Reading the interface between a nanobody and a Deinococcus TY-Chap domain

Target, a TY-Chap central domain-containing protein from Deinococcus: MTQPSSPLVEKYAAILTEEGYTATVDSEGDLYFRVEGGHYFLRVNEDDTLSFILLYPNFYGIKSDADRRRALEVASEVNTRVKLVKVFVANNDTQASVEVLLANESDFRTVFARALGQLRAGVTRFREIVRERAEWPHNVLKA

Starting nanobody: EVQLVESGGGVVQPGGSLRLSCVASRIGSNMIIMAWYRQTPGNQRDWLATIFLDGFTKYADSVKGRFTVSRDNAKNTVYLQMNSLRPEDTALYYCRDKIHGYWGQGTLVTVSS

Folding the sequences together gives this model.
Amino acid sequence: MTQPSSPLVEKYAAILTEEGYTATVDSEGDLYFRVEGGHYFLRVNEDDTLSFILLYPNFYGIKSDADRRRALEVASEVNTRVKLVKVFVANNDTQASVEVLLANESDFRTVFARALGQLRAGVTRFREIVRERAEWPHNVLKA
Amino acid sequence: EVQLVESGGGVVQPGGSLRLSCVASRIGSNMIIMAWYRQTPGNQRDWLATIFLDGFTKYADSVKGRFTVSRDNAKNTVYLQMNSLRPEDTALYYCRDKIHGYWGQGTLVTVSS
């Protein structure tokens, strides 16, 4: 059954479409969009319209407990080094988010691309570090 | 593989209450975005409520004020508290992991006098 989406969600979906993103509002009123194979959510709280959240769930697959422990360490490192983005590990899955406060709703268009850029930078950095540590084959000895 | 298991369904009188539970496998579901649906024979599944990892919730207009979704991350469980139940709430209730697309098997709620 289709649930009517909020006017603000529809407004932001239209802006994303104008900016060239493949944006969809589903029957539950959730706004998705895609960028270079990534599947993102944009969440709006109708009780707090001067904010939005970008979510990138499931951006890295965790295959073992050792992999999970490594991912947790890398998430902490990325959160220290990369602006704005928060990277989480939940069970065997990963999420990155950026939470934005707006002075005005009209600022959404001007801040969206920068916010997405920071989220994607965090995910990229996470993947680089995890790959380096998973593929590092030797313990370097010091003389 | 991931399994979602609903429980707590049963028979209740109009005006009564029930709490449904959905336990997710820790191996297969991270419960990032979890939702509840219901279905009557011959109809589509109707969305009821969604809960996000951080506790943010959304509700269908048909259940706002009567149903409350909540989560206990330590138990890997999502709940649906249903109050002021009506005969039209009679349905099979499902939880869903919206990220992976998994559905539970459902738990039956019957509201009748």
């Amino acid at each position: 059954m289709t649930q009517p989406s909020s006017p603000l969600v529809e407004k932001y979906a239209a802006i994303l479409t104008e900016e060239g993103y493949t944006a969809t509002v589903d029957s539950e009123g959730d706004l998705y969009f895609r960028v270079e194979g990534g599947h993102y959510f944009l969440r709006v709280n109708e009780d707090d319209t001067l904010s939005f959240i970008l979510l990138y769930p499931n951006f890295y697959g965790i295959k073992s407990d050792a992999d999970r422990r490594r991912a947790l360490e890398v998430a902490s490192e990325v959160n220290t080094r990369v602006k704005l983005v928060k990277v989480f590990v939940a069970n065997n899955d990963t999420q990155a988010s950026v939470e934005v406060l707006l002075a005005n709703e009209s600022d959404f268009r001007t801040v969206f691309a920068r916010a997405l850029g920071q989220l994607r930078a965090g995910v990229t950095r996470f993947r680089e570090i995890v790959r380096e540590r998973a593929e590092w084959p030797h313990n370097v000895l010091k003389a | 593989e991931v399994q979602l298991v609903e429980s707590g369904g049963g028979v209740v009188q109009p005006g009564g209450s029930l709490r449904l539970s959905c336990v997710a496998s820790r191996i297969g579901s991270n419960m990032i975005i979890m939702a509840w649906y219901r279905q009557t024979p011959g109809n589509q599944r109707d969305w009821l409520a969604t809960i996000f990892l951080d506790g943010f919730t959304k509700y269908a207009d048909s259940v706002k004020g009567r149903f409350t979704v909540s989560r206990d991350n330590a138990k890997n469980t999502v709940y649906l508290q249903m109050n002021s139940l009506r005969p039209e709430d009679t349905a099979l209730y499902y939880c869903r992991d919206k990220i992976h697309g998994y559905w539970g098997q459902g738990t039956l709620v019957t509201v009748s006098s």

The site lies mostly on beta strands. The target offers a nonpolar patch (F41, L55, P57, F88), an acidic cluster (D26, E28, D30), a basic R43, and polar positions including N45, E46, N58, N91 and D93. Numbering runs sequentially along each chain, with no antibody scheme. All structures and binding changes here come from a computational model, and none are measured.

At the start, the nanobody's I33 and I99 rest on target F41, its I32 on P57 and D93, and its F52 and F56 against R43. Its D54 pairs with R43, while its K58 and K98 engage the acidic cluster. Each trial mutates the reference, meaning the best design so far.

Trial 1, R26H+I33D, gives a large predicted loss. The model finds no reliable binding mode. Both mutations are in CDR1, where R26 has no steady contact but I33 lies on target F41. The likelier problem is the aspartate, which puts a charge against an aromatic ring, close to an already acidic surface.

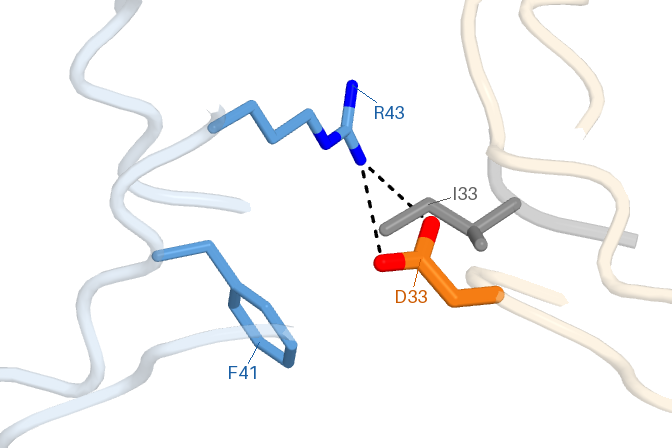
I33D beside target F41 and R43, with the old side chain gray, the new one orange and target residues blue. Only one of the repeated predictions is pictured each time, with dashes for its possible hydrogen bonds; the text counts only contacts that most of the models share.

Trial 2, I32V+F56Y, is predicted to boost binding and becomes the reference. In CDR1, the smaller V32 keeps target P57 and D93 and adds Q95. In CDR2, Y56 still lies against target R43 and N45 and now hydrogen bonds to the E46 backbone, presumably through its new hydroxyl. Either mutation could account for the gain.

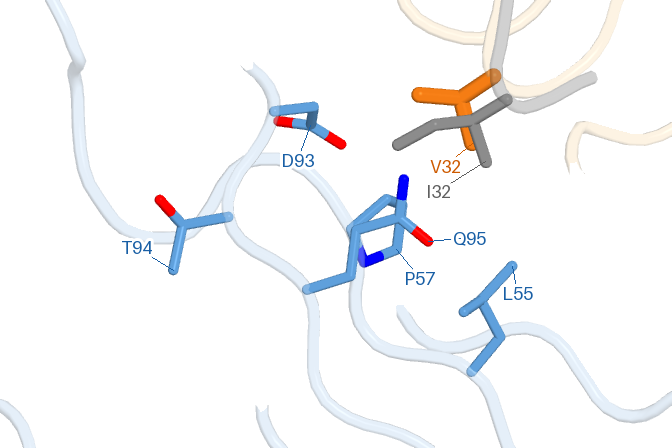
I32V with target L55, P57, D93, T94 and Q95.

Trial 3, L53P+Y56W, is predicted to be very damaging. CDR2 position 53 trades target A90 for L55 and P57, with backbone hydrogen bonds to N91 and Q95. However, W56 keeps only target R43, losing N45 and E46, and the nanobody's N30 loses its backbone bond to target N91. The new contacts apparently cannot make up for those lost.

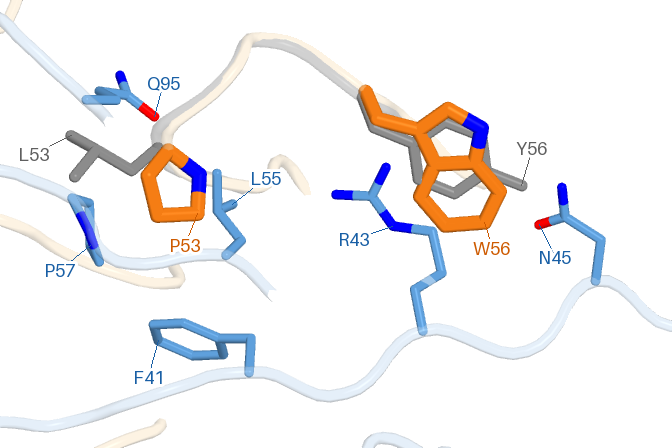
L53P+Y56W near target F41, R43, N45, L55, P57 and Q95, with the old binder laid onto the new pose.

Trial 4, F52E+I99W, is far less likely to bind, by the model, which cannot place it with confidence. F52 in CDR2 lies along target R43, and I99 in CDR3 on F41. Glutamate might pair with arginine but gives up the ring's flat surface, and tryptophan may be too bulky at 99.

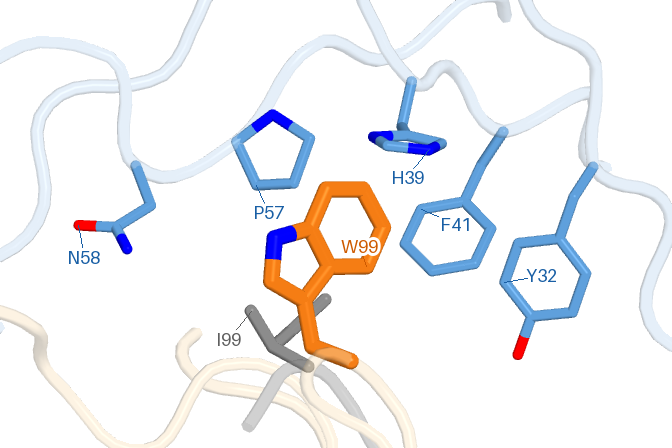
I99W among target Y32, H39, F41, P57 and N58.

Trial 5, I33L+L53A+D54L, brings a large predicted loss. L33 keeps target F41 and adds D30, but A53 leaves A90 and only grazes Q95. L54 exchanges the salt bridge with target R43 for contact with F88. The nanobody's Y56 also moves from target N45 and E46 to I53 and E99, and its V32 leaves D93. Losing the charge pair may unsettle CDR2, though the mutations cannot be separated.

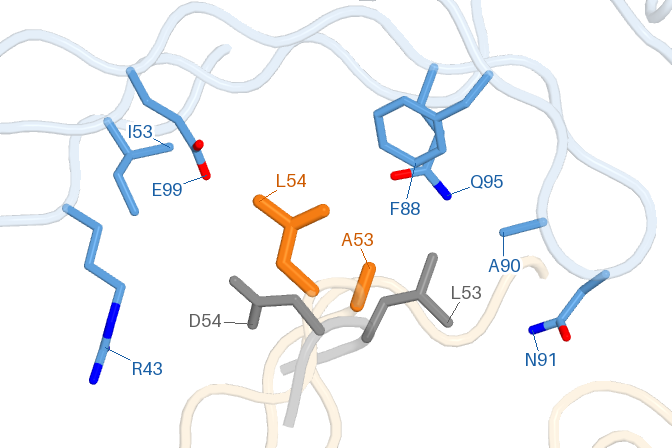
D54L and L53A with target R43, I53, F88, A90, N91, Q95 and E99.

Trial 6, Y59E+K98R, is predicted to diminish binding sharply. No dependable complex emerges. Y59 in CDR2 only brushes target Q3, whereas K98 in CDR3 forms salt bridges with D26, E28 and D30. Arginine keeps the charge, but its broad, flat tip may not fit where lysine's compact amine does. The added negative charge at 59 could also hurt.

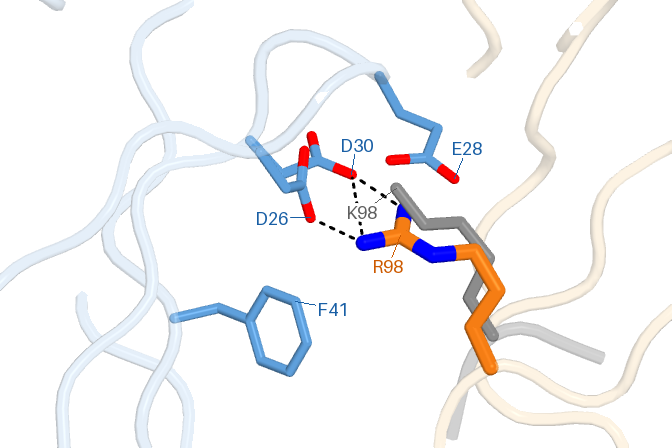
K98R facing target D26, E28, D30 and F41.

Trial 7, F52S+I99L, is predicted to be highly damaging, and its placement on the target is uncertain. Serine removes the ring lying on target R43. Leucine remains nonpolar but branches farther from the backbone than isoleucine, which may spoil the fit on target F41.

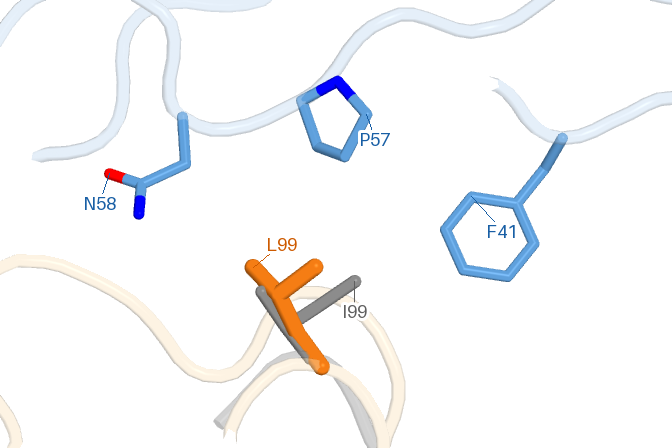
I99L next to target F41, P57 and N58.

Trial 8, M31F+Y56H, produces a large predicted loss. CDR1 position 31 stays peripheral, skimming target D93 instead of N91. H56 holds target R43 but loses N45 and E46. The whole nanobody shifts: its H100 gains a hydrogen bond to target N58, but its N30 lets go of N91 and its packing on D93, and its framework N73 leaves N91. Histidine is plausibly too short to stand in for tyrosine.

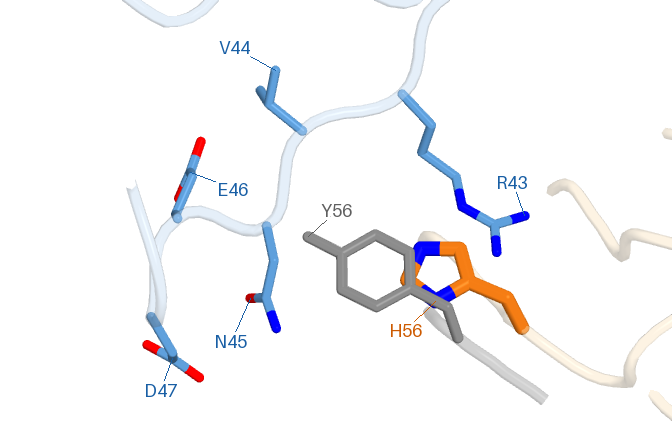
Y56H alongside target R43, V44, N45, E46 and D47.

Trial 9, F52W+I99V+H100N, is a predicted gain, and all three mutations enter the reference. W52 keeps target R43 and extends to L55, while V99 touches P57 as well as F41. In CDR3, N100 hydrogen bonds to target N58, which histidine hardly reached. The nanobody's N30 also bonds to N58, although its V32 leaves D93. Together with trials 4 and 7, this suggests a broad ring suits 52 and a compact, beta-branched residue suits 99.

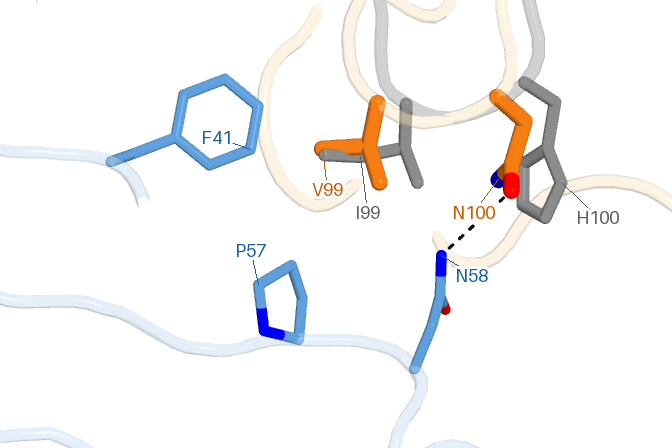
I99V and H100N with target F41, P57 and N58.

Trial 10, N30I+Y56I, is predicted to diminish binding greatly. N30 in CDR1 hydrogen bonds to target N58 and D93 and, through its backbone, to N91; isoleucine merely grazes them. I56 retains only target R43. The nanobody's V32 also loses target P57, and its N100 the bond to N58, so both ends of the interface appear to loosen.

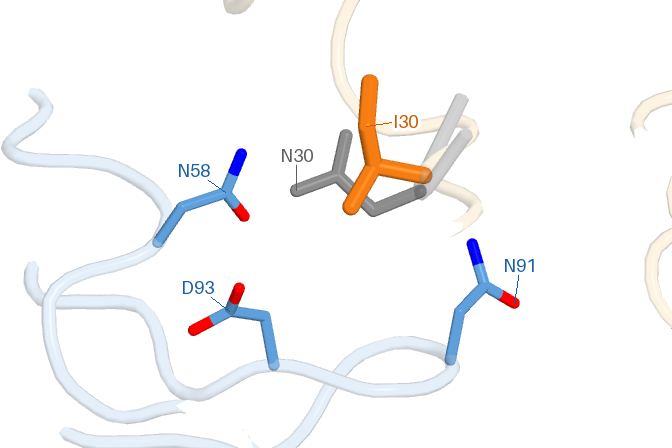
N30I near target N58, N91 and D93.

Trial 11, W52F+Y56F+V99I, restores three starting residues and gives a predicted loss. F52 drops target L55, I99 drops P57, and F56 keeps R43 and N45 but has no hydroxyl for the E46 backbone. Elsewhere, the nanobody's N76 gains a hydrogen bond to target N91 while its N30 loses one to D93. This supports W52, Y56 and V99 as a set.

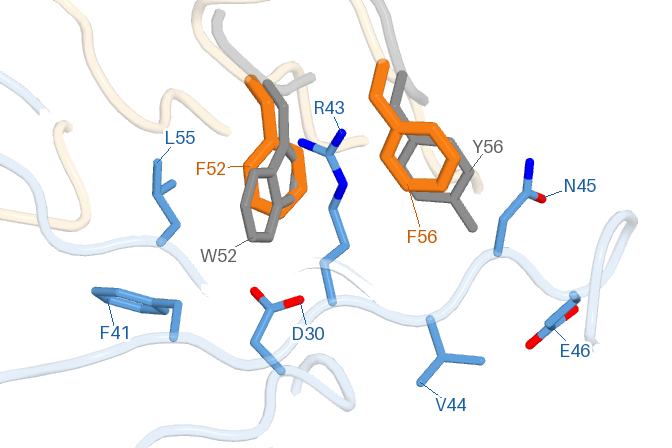
Y56F and W52F with target D30, F41, R43, V44, N45, E46 and L55.

Trial 12, N30K+K58Y+N100Y, is much less likely to bind, by the model, and yields no trustworthy arrangement. Each mutation replaces a polar anchor. The nanobody's N30 and N100 both bond to target N58, while its K58 in CDR2 pairs with target D30 and bonds to the E28 backbone. Tyrosine cannot supply that salt bridge, and the larger residues at 30 and 100 may crowd their neighbours.

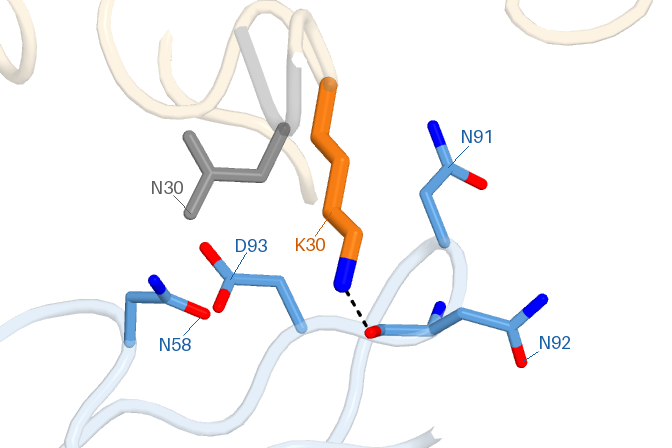
N30K beside target N58, N91, N92 and D93.

Trial 13, R26H+Y56I, is predicted to be damaging. Position 26 only skims target N92 with either residue. I56 again gives up target N45 and E46, and the nanobody's N100 loses its bond to N58, so Y56I is the likelier cause. The milder outcome than in trial 10 hints that N30I adds harm there. A complex still forms in the model with H26, which also strengthens the case against I33D in trial 1.

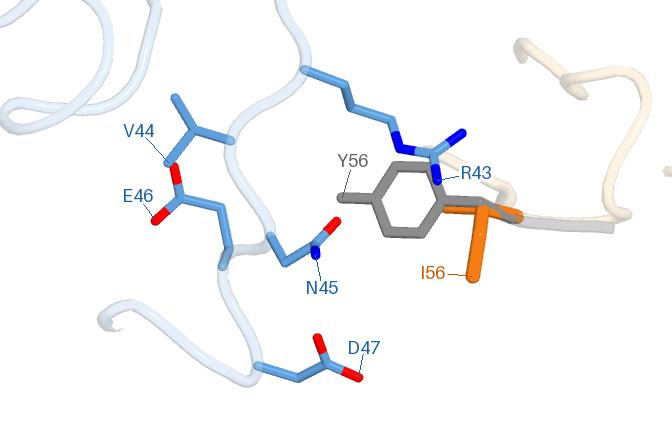
Y56I against target R43, V44, N45, E46 and D47.

Trial 14, N30P+L53F, is predicted to be advantageous and becomes the reference. P30 gives up asparagine's hydrogen bonds but stays against target D93. F53 moves from target A90 onto L55 and F88, and its backbone bonds to N91. The nanobody's M31 gains a backbone-to-backbone bond with target N91, its V32 regains D93, and its W52 reaches F41. So N30's bonds are dispensable in this combination. Proline may hold CDR1 in a useful shape while the new ring fills out the nonpolar patch.

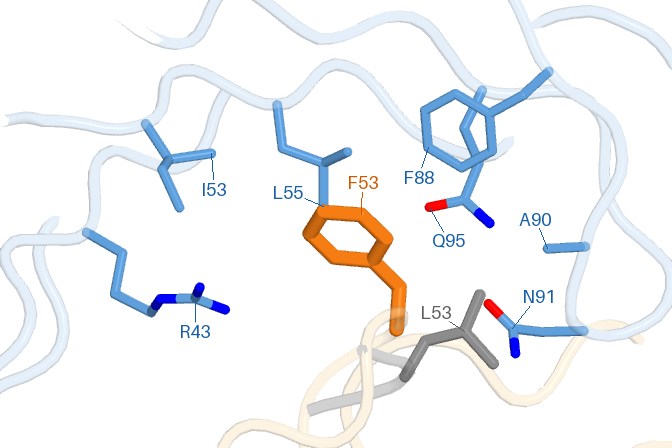
L53F among target R43, I53, L55, F88, A90, N91 and Q95.

Trial 15, V32I+D54E, comes out as a predicted loss. I32 keeps target D93 and Q95 but loses P57, and E54 preserves the salt bridge with R43. The nanobody's M31 and F53 lose their backbone bonds to target N91 and its W52 leaves F41, while its framework D46 picks up target M1. Each mutation adds just one carbon, which may be enough to nudge closely fitted loops out of place.

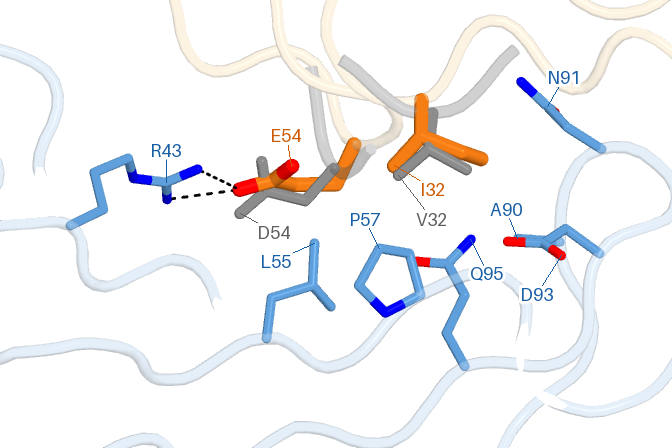
V32I and D54E with target R43, L55, P57, A90, N91, D93 and Q95.

The best design overall is that of trial 14, carrying N30P+I32V+F52W+L53F+F56Y+I99V+H100N. It shows a large predicted gain over the start, with a confidently modelled interface.

Final nanobody: EVQLVESGGGVVQPGGSLRLSCVASRIGSPMVIMAWYRQTPGNQRDWLATIWFDGYTKYADSVKGRFTVSRDNAKNTVYLQMNSLRPEDTALYYCRDKVNGYWGQGTLVTVSS

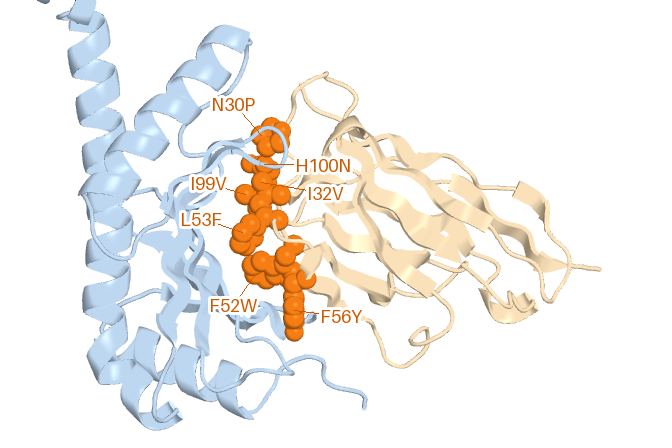
The whole final complex, with the target pale blue, the binder pale orange and side chains that differ from the start as orange spheres.

The predictions favor covering this target's nonpolar patch with aromatics from CDR2 and compact aliphatics from CDR1 and CDR3. On the nanobody, that means W52 across target F41, R43 and L55, F53 on L55 and F88, and V32, I33 and V99 around F41 and P57. Position 56 does best as tyrosine, which lies along target R43 and N45 while bonding to the E46 backbone.

Around that core, the predictions favor complementary charges and short polar links. The nanobody's K58 and K98 meet the acidic cluster, with framework Y37 and W47 on target E28. Its D54 pairs with R43, its N100 bonds to N58, and its P30 sits on D93, with the backbones of 31 and 53 bonded to N91.

The changes to avoid, by the model, are acids at 33 or 52, loss of the ring at 52, replacement of Y56 or either lysine, and extra bulk at 32, 54 or 99. Every mutation is tested in combination, so these preferences remain inferences about individual positions.